Q: How can a nanobody grip a surface where prolines and leucines lie among acidic side chains and exposed backbone? The target is a PemK/MazF family toxin from a type II toxin-antitoxin system of Streptomycetaceae.

Target: MEGGAAPPGPGLRPQPGEIWWADVPYEDGPGSKDRPCLVLAVHRGAARVAKITSRYHDERPGVIPLPPGTVGDTHGRPSFLETDELREVRVRDFRRRVGAVDPLLWDQLRHL

Starting nanobody: EVQLVESGGGLVQAGGSLRLSCVASGITFGNGLIAWYRQPPGNERDWVATILKDKTAYADSVKGRFTVSRDNAKNTLYLQMNSLEPEDTATYYCWDLRSKIWGQGTLVTVSS

Folding the sequences together gives this model.
Amino acid sequence: MEGGAAPPGPGLRPQPGEIWWADVPYEDGPGSKDRPCLVLAVHRGAARVAKITSRYHDERPGVIPLPPGTVGDTHGRPSFLETDELREVRVRDFRRRVGAVDPLLWDQLRHL
Amino acid sequence: EVQLVESGGGLVQAGGSLRLSCVASGITFGNGLIAWYRQPPGNERDWVATILKDKTAYADSVKGRFTVSRDNAKNTLYLQMNSLEPEDTATYYCWDLRSKIWGQGTLVTVSS
């Protein structure tokens, strides 16, 4: 099964430790939104992801503030990884690969 | 047993400086992700600063005034706090991603 294109076409499939833009379902209702996310695991046409946001809203231990460059280019701004609210995203809903997460961070996260 | 112990808090006048330390035992920080948070009296815990290897990030409210660093030989995380303001009054905590353990906190009180 090819990875996500059109909205993503045939192409690369998401791999654990990669950062992608994907169409991620809303937590509390119907629908979805295109968001950057870190791929944690891939299984049978779906991937478990953690969303990446640009603003810290909560003091939850599962929202990890990250230095610039940890999850791709953020123009010197910090990013926030939401490991406490994981999502399942179908492979066909992955739009575009951004890059790989910092390997030191990945080493600490891959057991989620 | 893994423990994180913060120290260096106290009473300081506005405009002053303090240096906080967080010493780990039972685990080695290494180059992993470690962060400082603070909880003002009667308020929720807020993120202050993060370090991952040589990369750092700061909350907007402390940027330019606070510096996070670590000394791996002493297994110690530091927070240098300059130009302190009464709004910086809080209990300061360190947090380690690998162990997911919080320290017990050190109280900083900034008087006008």
């Amino acid at each position: 099964m090819e990875g996500g294109a059109a909205p993503p076409g045939p192409g690369l499939r998401p791999q654990p430790g990669e950062i992608w833009w994907a169409d991620v379902p809303y937590e509390d209702g119907p629908g979805s939104k295109d968001r950057p996310c870190l791929v944690l695991a891939v299984h049978r046409g779906a991937a478990r992801v953690a969303k990446i946001t640009s603003r810290y809203h909560d003091e939850r231990p599962g929202v990890i503030p990250l230095p610039p460059g940890t999850v791709g280019d953020t123009h010197g701004r910090p990013s926030f990884l939401e490991t406490d609210e994981l999502r399942e995203v179908r492979v066909r809903d992955f739009r575009r690969r951004v890059g790989a997460v910092d390997p030191l961070l990945w080493d600490q996260l891959r057991h989620l | 047993e893994v423990q994180l112990v913060e120290s260096g808090g106290g009473l300081v006048q506005a405009g002053g400086s303090l240096r906080l330390s967080c010493v780990a035992s039972g685990i080695t920080f290494g180059n992993g992700l470690i962060a400082w948070y603070r909880q003002p009296p009667g308020n929720e815990r807020d993120w202050v600063a993060t370090i991952l290897k040589d990369k750092t990030a700061y909350a907007d409210s402390v940027k330019g005034r606070f510096t996070v660093s670590r000394d791996n030989a002493k297994n110690t995380l530091y927070l240098q706090m300059n130009s302190l303001e009464p709004e910086d009054t809080a209990t300061y905590y360190c947090w380690d991603l690998r162990s997911k353990i919080w320290g017990q906190g050190t109280l900083v009180t900034v008087s006008s």

A: It has to cover the nonpolar groups without stranding the polar ones. Every structure and outcome here is a prediction, with no binding measurement behind it. Numbering each chain sequentially, the binder's framework W47 lies against target Y56, P65, P78 and F80, its CDR2 loop meets target P67, D102 and L104, and CDR1 and CDR3 reach target I64 and Q108. Each mutant is made from the parent, the best design so far.

Q: What does T50V's pairing with an arginine do, in the binder mutant T50→V + L52→R?

A: In CDR2, T50 hydrogen-bonds to the target's P65 backbone and touches P65 and P67, while L52 rests on target P67 and D102. The mutant ranks far lower. It has no reliable docked arrangement, so contacts cannot explain the drop, though arginine may be a poor match for a proline ring.

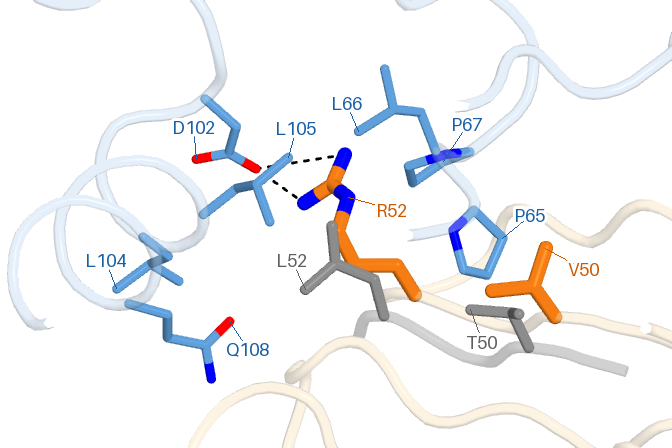
T50→V + L52→R near target P65, P67 and D102, with old side chains gray, new ones orange and target residues blue. In every panel, a dashed line is a polar contact in that particular model; the text goes by what most predictions agree on, which may be fewer bonds.

Q: And L52→Y + K55→Q?

A: Alongside L52, binder K55 touches target P67, hydrogen-bonds to the G69 backbone and forms a salt bridge with D102. This pair is predicted to bind worse. Y52 hydrogen-bonds to target D102 and the L105 backbone, but Q55 only touches P68, and binder D46 and T50 lose hydrogen bonds. The losses may outweigh the gains, even with binder K53 now pairing with D102.

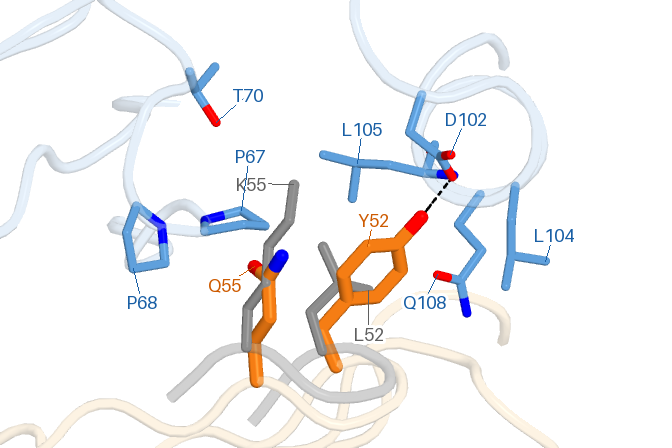
L52→Y + K55→Q beside target P67, P68, D102 and L105.

Q: What about L52→I + K100→R?

A: L52 sits on target P67 and D102, and K100 in CDR3 grazes target L112. The mutant ranks higher and becomes the parent. I52 keeps P67 and trades D102 for the target's helical L104 and L105, while R100 makes only glancing contacts. A better hydrophobic match at 52 is plausible, but neither substitution is tested alone.

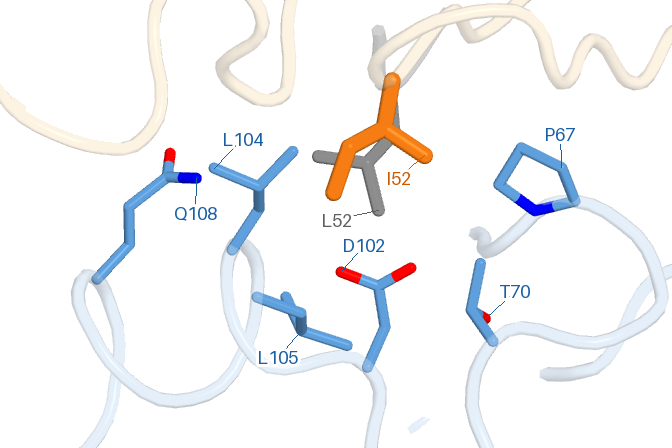
L52→I among target P67, D102, L104 and L105.

Q: How does I52→L + K55→H fare?

A: I52 touches target P67, L104 and L105, and K55 still bonds to target G69 and D102. Binding is predicted to be weaker. L52 reaches target T70 but misses L105, and H55 retains only P67. Shorter and mostly uncharged, histidine probably cannot replace lysine's polar interactions.

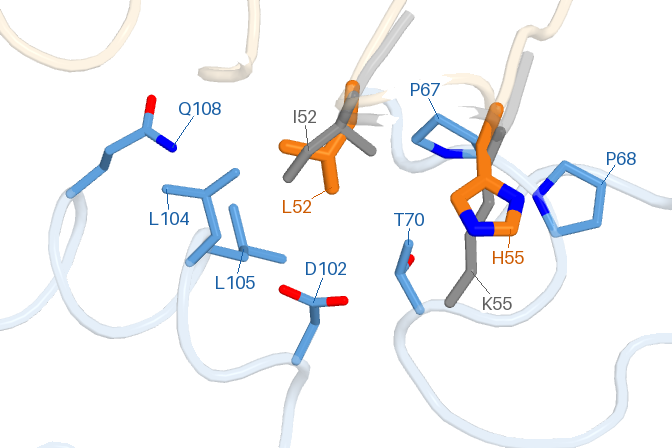
I52→L + K55→H with target P67, T70, D102 and L105.

Q: What happens with I52→T + R100→D?

A: I52 spans target P67 and the two leucines, and R100 skims target Q108, L109 and L112. The result ranks much lower, with no dependable binding geometry. Threonine offers less nonpolar surface and aspartate reverses a charge, so either could contribute.

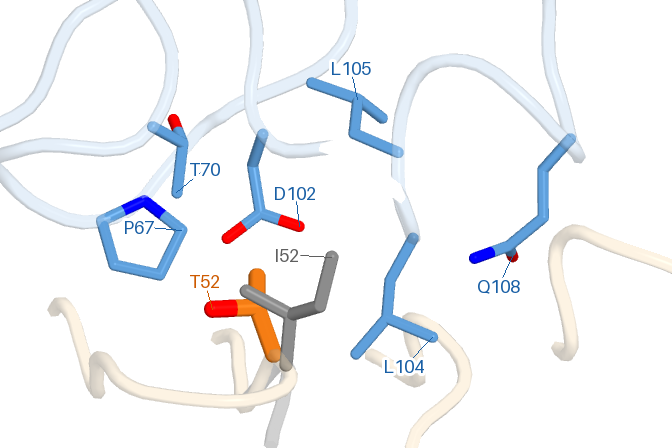
I52→T laid onto the parent's pose, near target P67, L104 and L105.

Q: And in CDR3, L97→F + R98→T?

A: L97 lies against target Q108 and L109, while R98 touches Q108 and forms a salt bridge with target D107. The mutant is predicted to bind far worse. F97 adds target I64 and T98 hydrogen-bonds to Q108, but the salt bridge is gone. That loss or an awkward fit of the ring may be responsible.

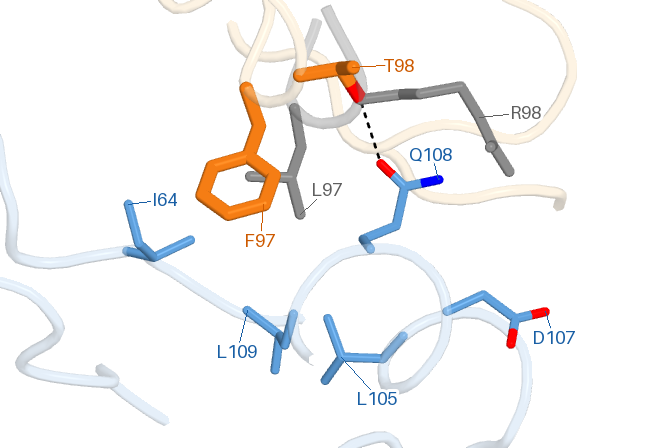
L97→F + R98→T beside target I64, D107, Q108 and L109.

Q: What does T56→F + L97→N give?

A: T56 in CDR2 brushes target P67 and P68, and L97 covers target Q108 and L109. This one ranks far below the parent. F56 stays peripheral, while N97 hydrogen-bonds to Q108 and leaves L109. A polar bond seems a poor exchange for leucine's packing.

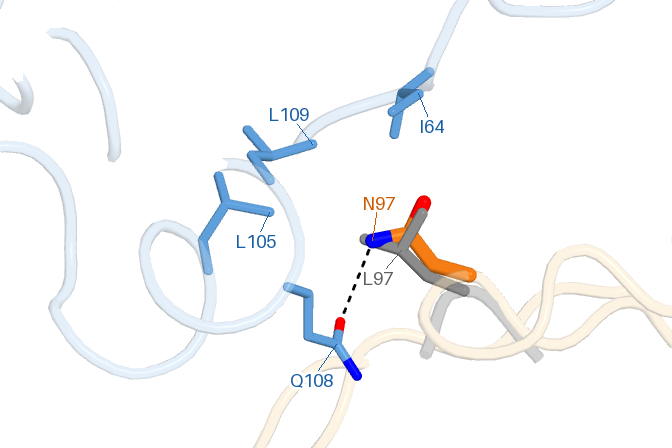
L97→N facing target I64, Q108 and L109.

Q: How about T50→A + L97→I?

A: T50 bonds to the target's P65 backbone and touches P67, and L97 meets target Q108 and L109. Much weaker binding is predicted. A50 keeps only packing against P65, I97 swaps L109 for target I64, and binder R98 loses its salt bridge. Shape may matter at 97 as well as hydrophobicity, though trimming 50 could also be costly.

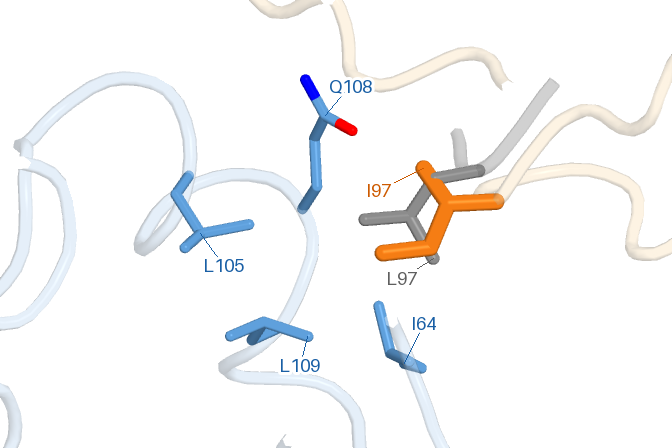
L97→I next to target I64, Q108 and L109.

Q: And T50→R + R100→G?

A: T50 sits against target P65 and P67, whereas R100 only skirts target Q108, L109 and L112. The mutant ranks far lower and cannot be placed on the target with confidence. Arginine may be too long for the space beside the prolines, and glycine may loosen CDR3.

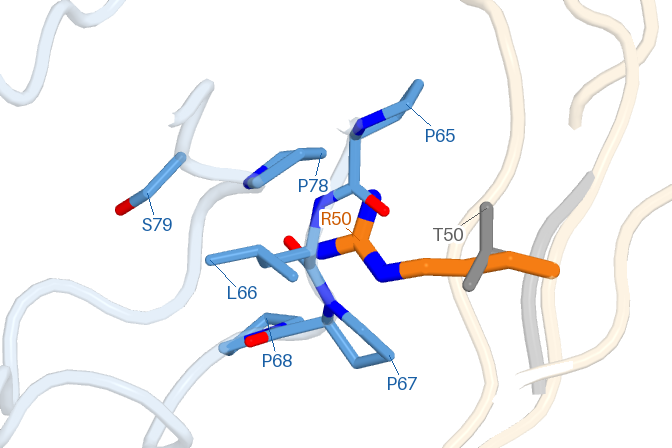
T50→R laid onto the parent's pose, near target P65, P67 and P78.

Q: What comes of I52→T + A57→I?

A: I52 contacts target P67, L104 and L105, and A57 in CDR2 contacts target P67 and P78. Predicted binding is much worse, and no trustworthy complex emerges. Both mutants carrying T52 fare badly, which suggests that a small polar residue is unsuitable there, although I57 could also crowd the prolines.

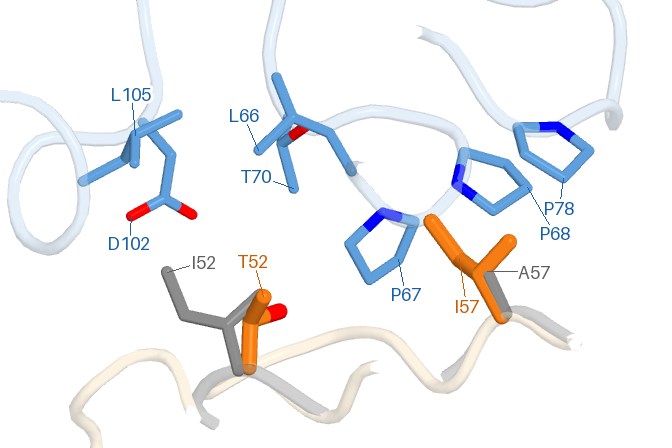
I52→T + A57→I laid onto the parent's pose, near target P67, P78 and L105.

Q: What about I52→F + A57→G?

A: Again I52 starts on target P67, L104 and L105, and A57 on target P67 and P78. This mutant is predicted to bind more tightly and is carried forward. F52 holds those partners and adds target D102, G57 grazes target P68, and binder K53 gains a salt bridge to D102. The ring may cover the patch more fully, offsetting the loss of binder T50's hydrogen bond, but glycine's share is unknown.

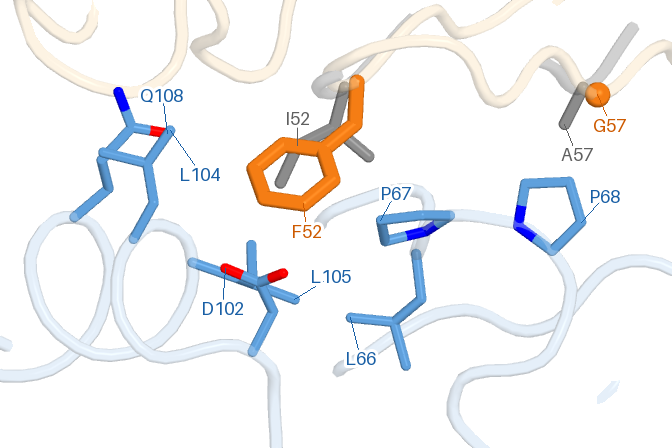
I52→F + A57→G with target P67, P68, D102, L104 and L105.

Q: How does L33→P + K55→R compare?

A: L33 in CDR1 touches target P67 and hydrogen-bonds through its backbone to target Q108, while K55 now only brushes target P67 and P68. The pair ranks much lower, leaving the placement uncertain. Proline lacks an amide hydrogen and restricts the backbone, so it may disrupt the bond to Q108.

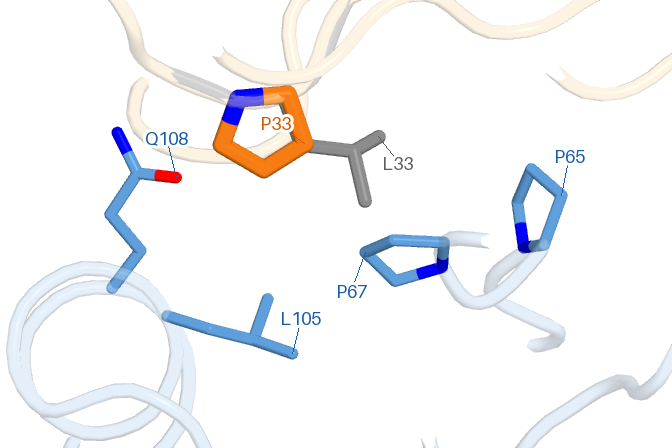
L33→P laid onto the parent's pose, near target P67 and Q108.

Q: And G32→M + L33→F?

A: G32 lies at the edge of target L104 and Q108, next to L33 with its P67 contact and Q108 bond. The mutant is predicted to bind far more weakly. Yet M32 touches Q108, and F33 keeps the bond while spreading over target P65, L66, P67 and L105. Binder Y37 loses target P65 and binder R100 loses a hydrogen bond to Q108, so the bulk may shift the interface, but the contacts offer no clear explanation.

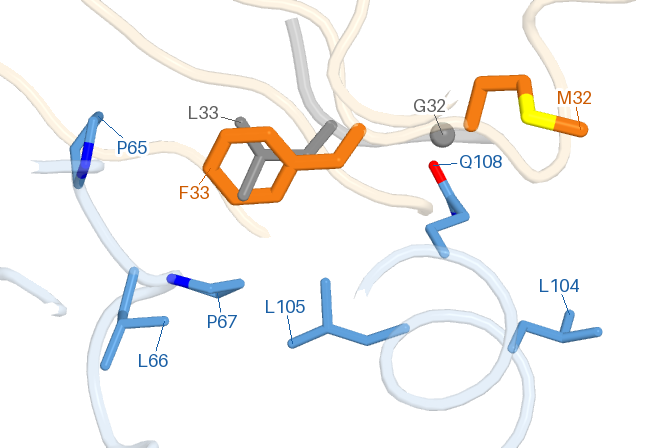
G32→M + L33→F among target P65, L66, P67, L105 and Q108.

Q: What does T56→I + G57→A do?

A: Both CDR2 residues make only faint contact with target P68. The mutant ranks higher and is the new parent. I56 remains marginal, A57 settles against P68, and binder E44 and R45 gain backbone-mediated hydrogen bonds with target E59 and Y56, respectively. A subtle reseating of the binder may explain it, and either substitution could cause that.

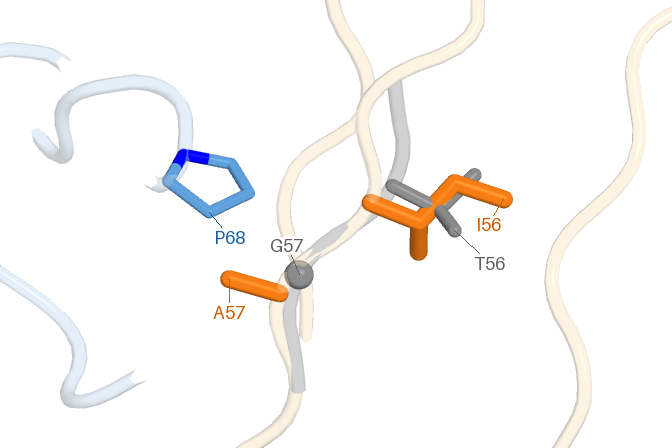
T56→I + G57→A beside target P68.

Q: What of N31→Y + L97→E?

A: N31 in CDR1 scarcely reaches target L104, while L97 now nestles among target I64, Q108 and L109. Far worse binding is predicted, without a credible docked structure. Placing a carboxylate against nonpolar side chains is probably costly, though the tyrosine may contribute.

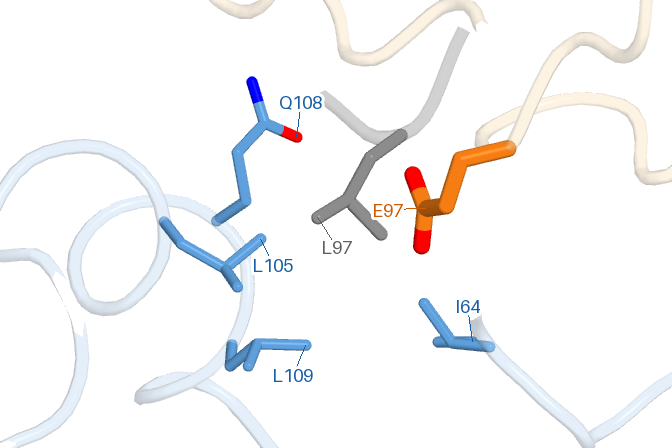
L97→E laid onto the parent's pose, near target I64, Q108 and L109.

Q: And T50→G + R98→K?

A: T50 rests on target P65, and R98 on target Q108. This mutant ranks much lower. K98 preserves its contact, but G50 has no lasting partner, and binder E44 and R45 lose hydrogen bonds to target E59 and Y56. Threonine may help hold the framework against the target.

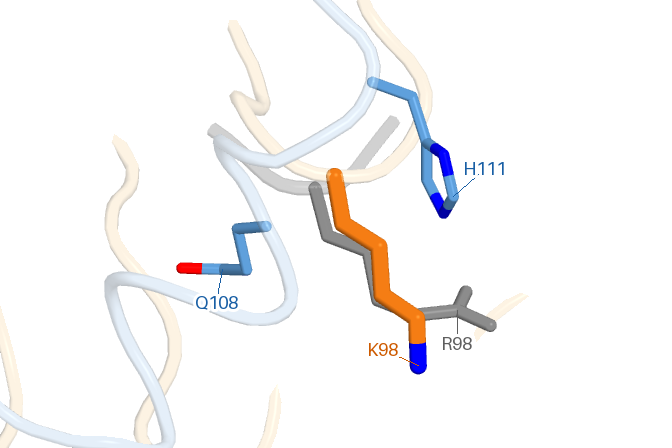
R98→K near target Q108 and H111.

Q: How does G32→Y + F52→W turn out?

A: G32 skims target L104 and Q108, and F52 covers target P67, D102, L104 and L105. The prediction is much weaker binding. W52 keeps the same partners and Y32 hardly meets Q108, while binder K55 leaves P67. These contacts explain little, but both mutants that replace G32 do badly, so the loop may need glycine's small size or flexibility.

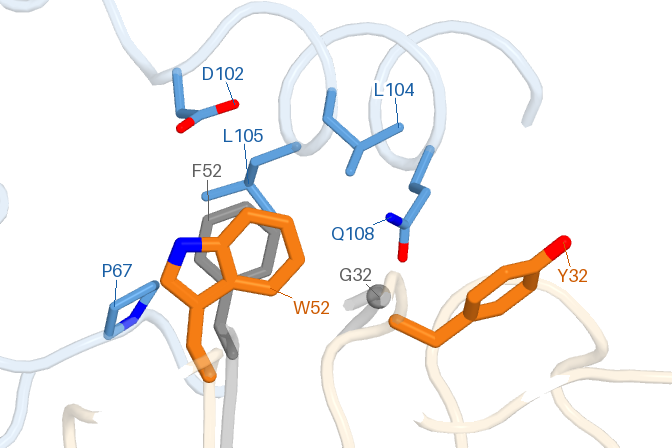
G32→Y + F52→W with target P67, D102, L104, L105 and Q108.

Q: What about N31→W + L97→K?

A: N31 is on the fringe of target L104, and L97 lies against target I64, Q108 and L109. The mutant ranks far lower and finds no well-defined position. With either charge at 97 faring badly, the patch probably prefers a nonpolar partner, though both mutants also put a large ring at 31.

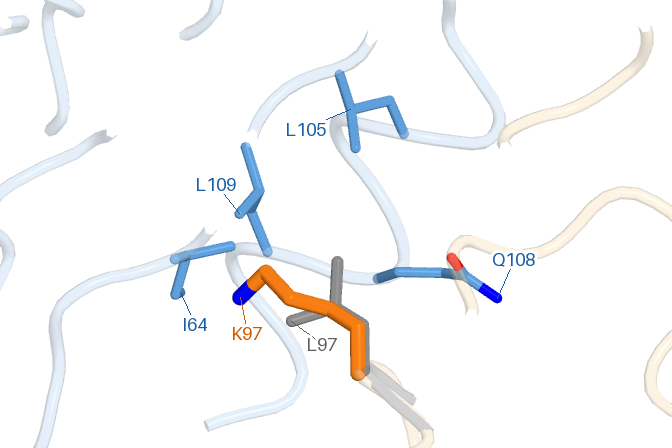
L97→K laid onto the parent's pose, near target I64, Q108 and L109.

Q: Which design ranks highest overall?

A: The one carrying L52→F + T56→I + K100→R relative to the start, with position 57 back at alanine. It is predicted to bind far better than the starting nanobody, and its interface is modelled with confidence.

Its sequence: EVQLVESGGGLVQAGGSLRLSCVASGITFGNGLIAWYRQPPGNERDWVATIFKDKIAYADSVKGRFTVSRDNAKNTLYLQMNSLEPEDTATYYCWDLRSRIWGQGTLVTVSS

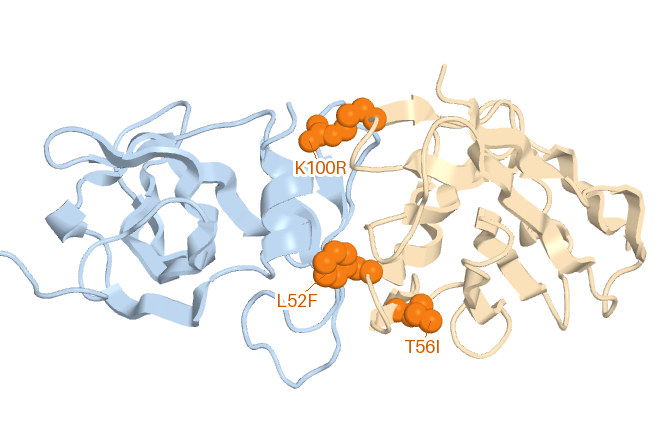
The whole final complex, with the target pale blue, the binder pale orange and side chains that differ from the start as orange spheres.

Q: So what does this target want from a binder?

A: The predictions favor well-fitted nonpolar side chains at the center: phenylalanine at 52 over target P67, L104 and L105, and leucine at 97 against target I64, Q108 and L109. Along the target's P65 to P68 stretch they favor threonine at 50, a small residue at 57 and leucine at 33, whose backbone bonds to target Q108, with glycine kept at 32.

Around that center, binder K53 pairs with target D102, K55 lies along the prolines, and R98 and R100 meet the target helix near Q108. In the framework, Y37 and W47 cover target Y56 while E44 and R45 engage target E59, although no mutant tests these four.

The predictions disfavor polar or charged residues at 97, threonine or arginine at 52, proline at 33, added bulk in CDR1 and replacement of T50. Because the substitutions all come in pairs, each single-position preference remains an inference.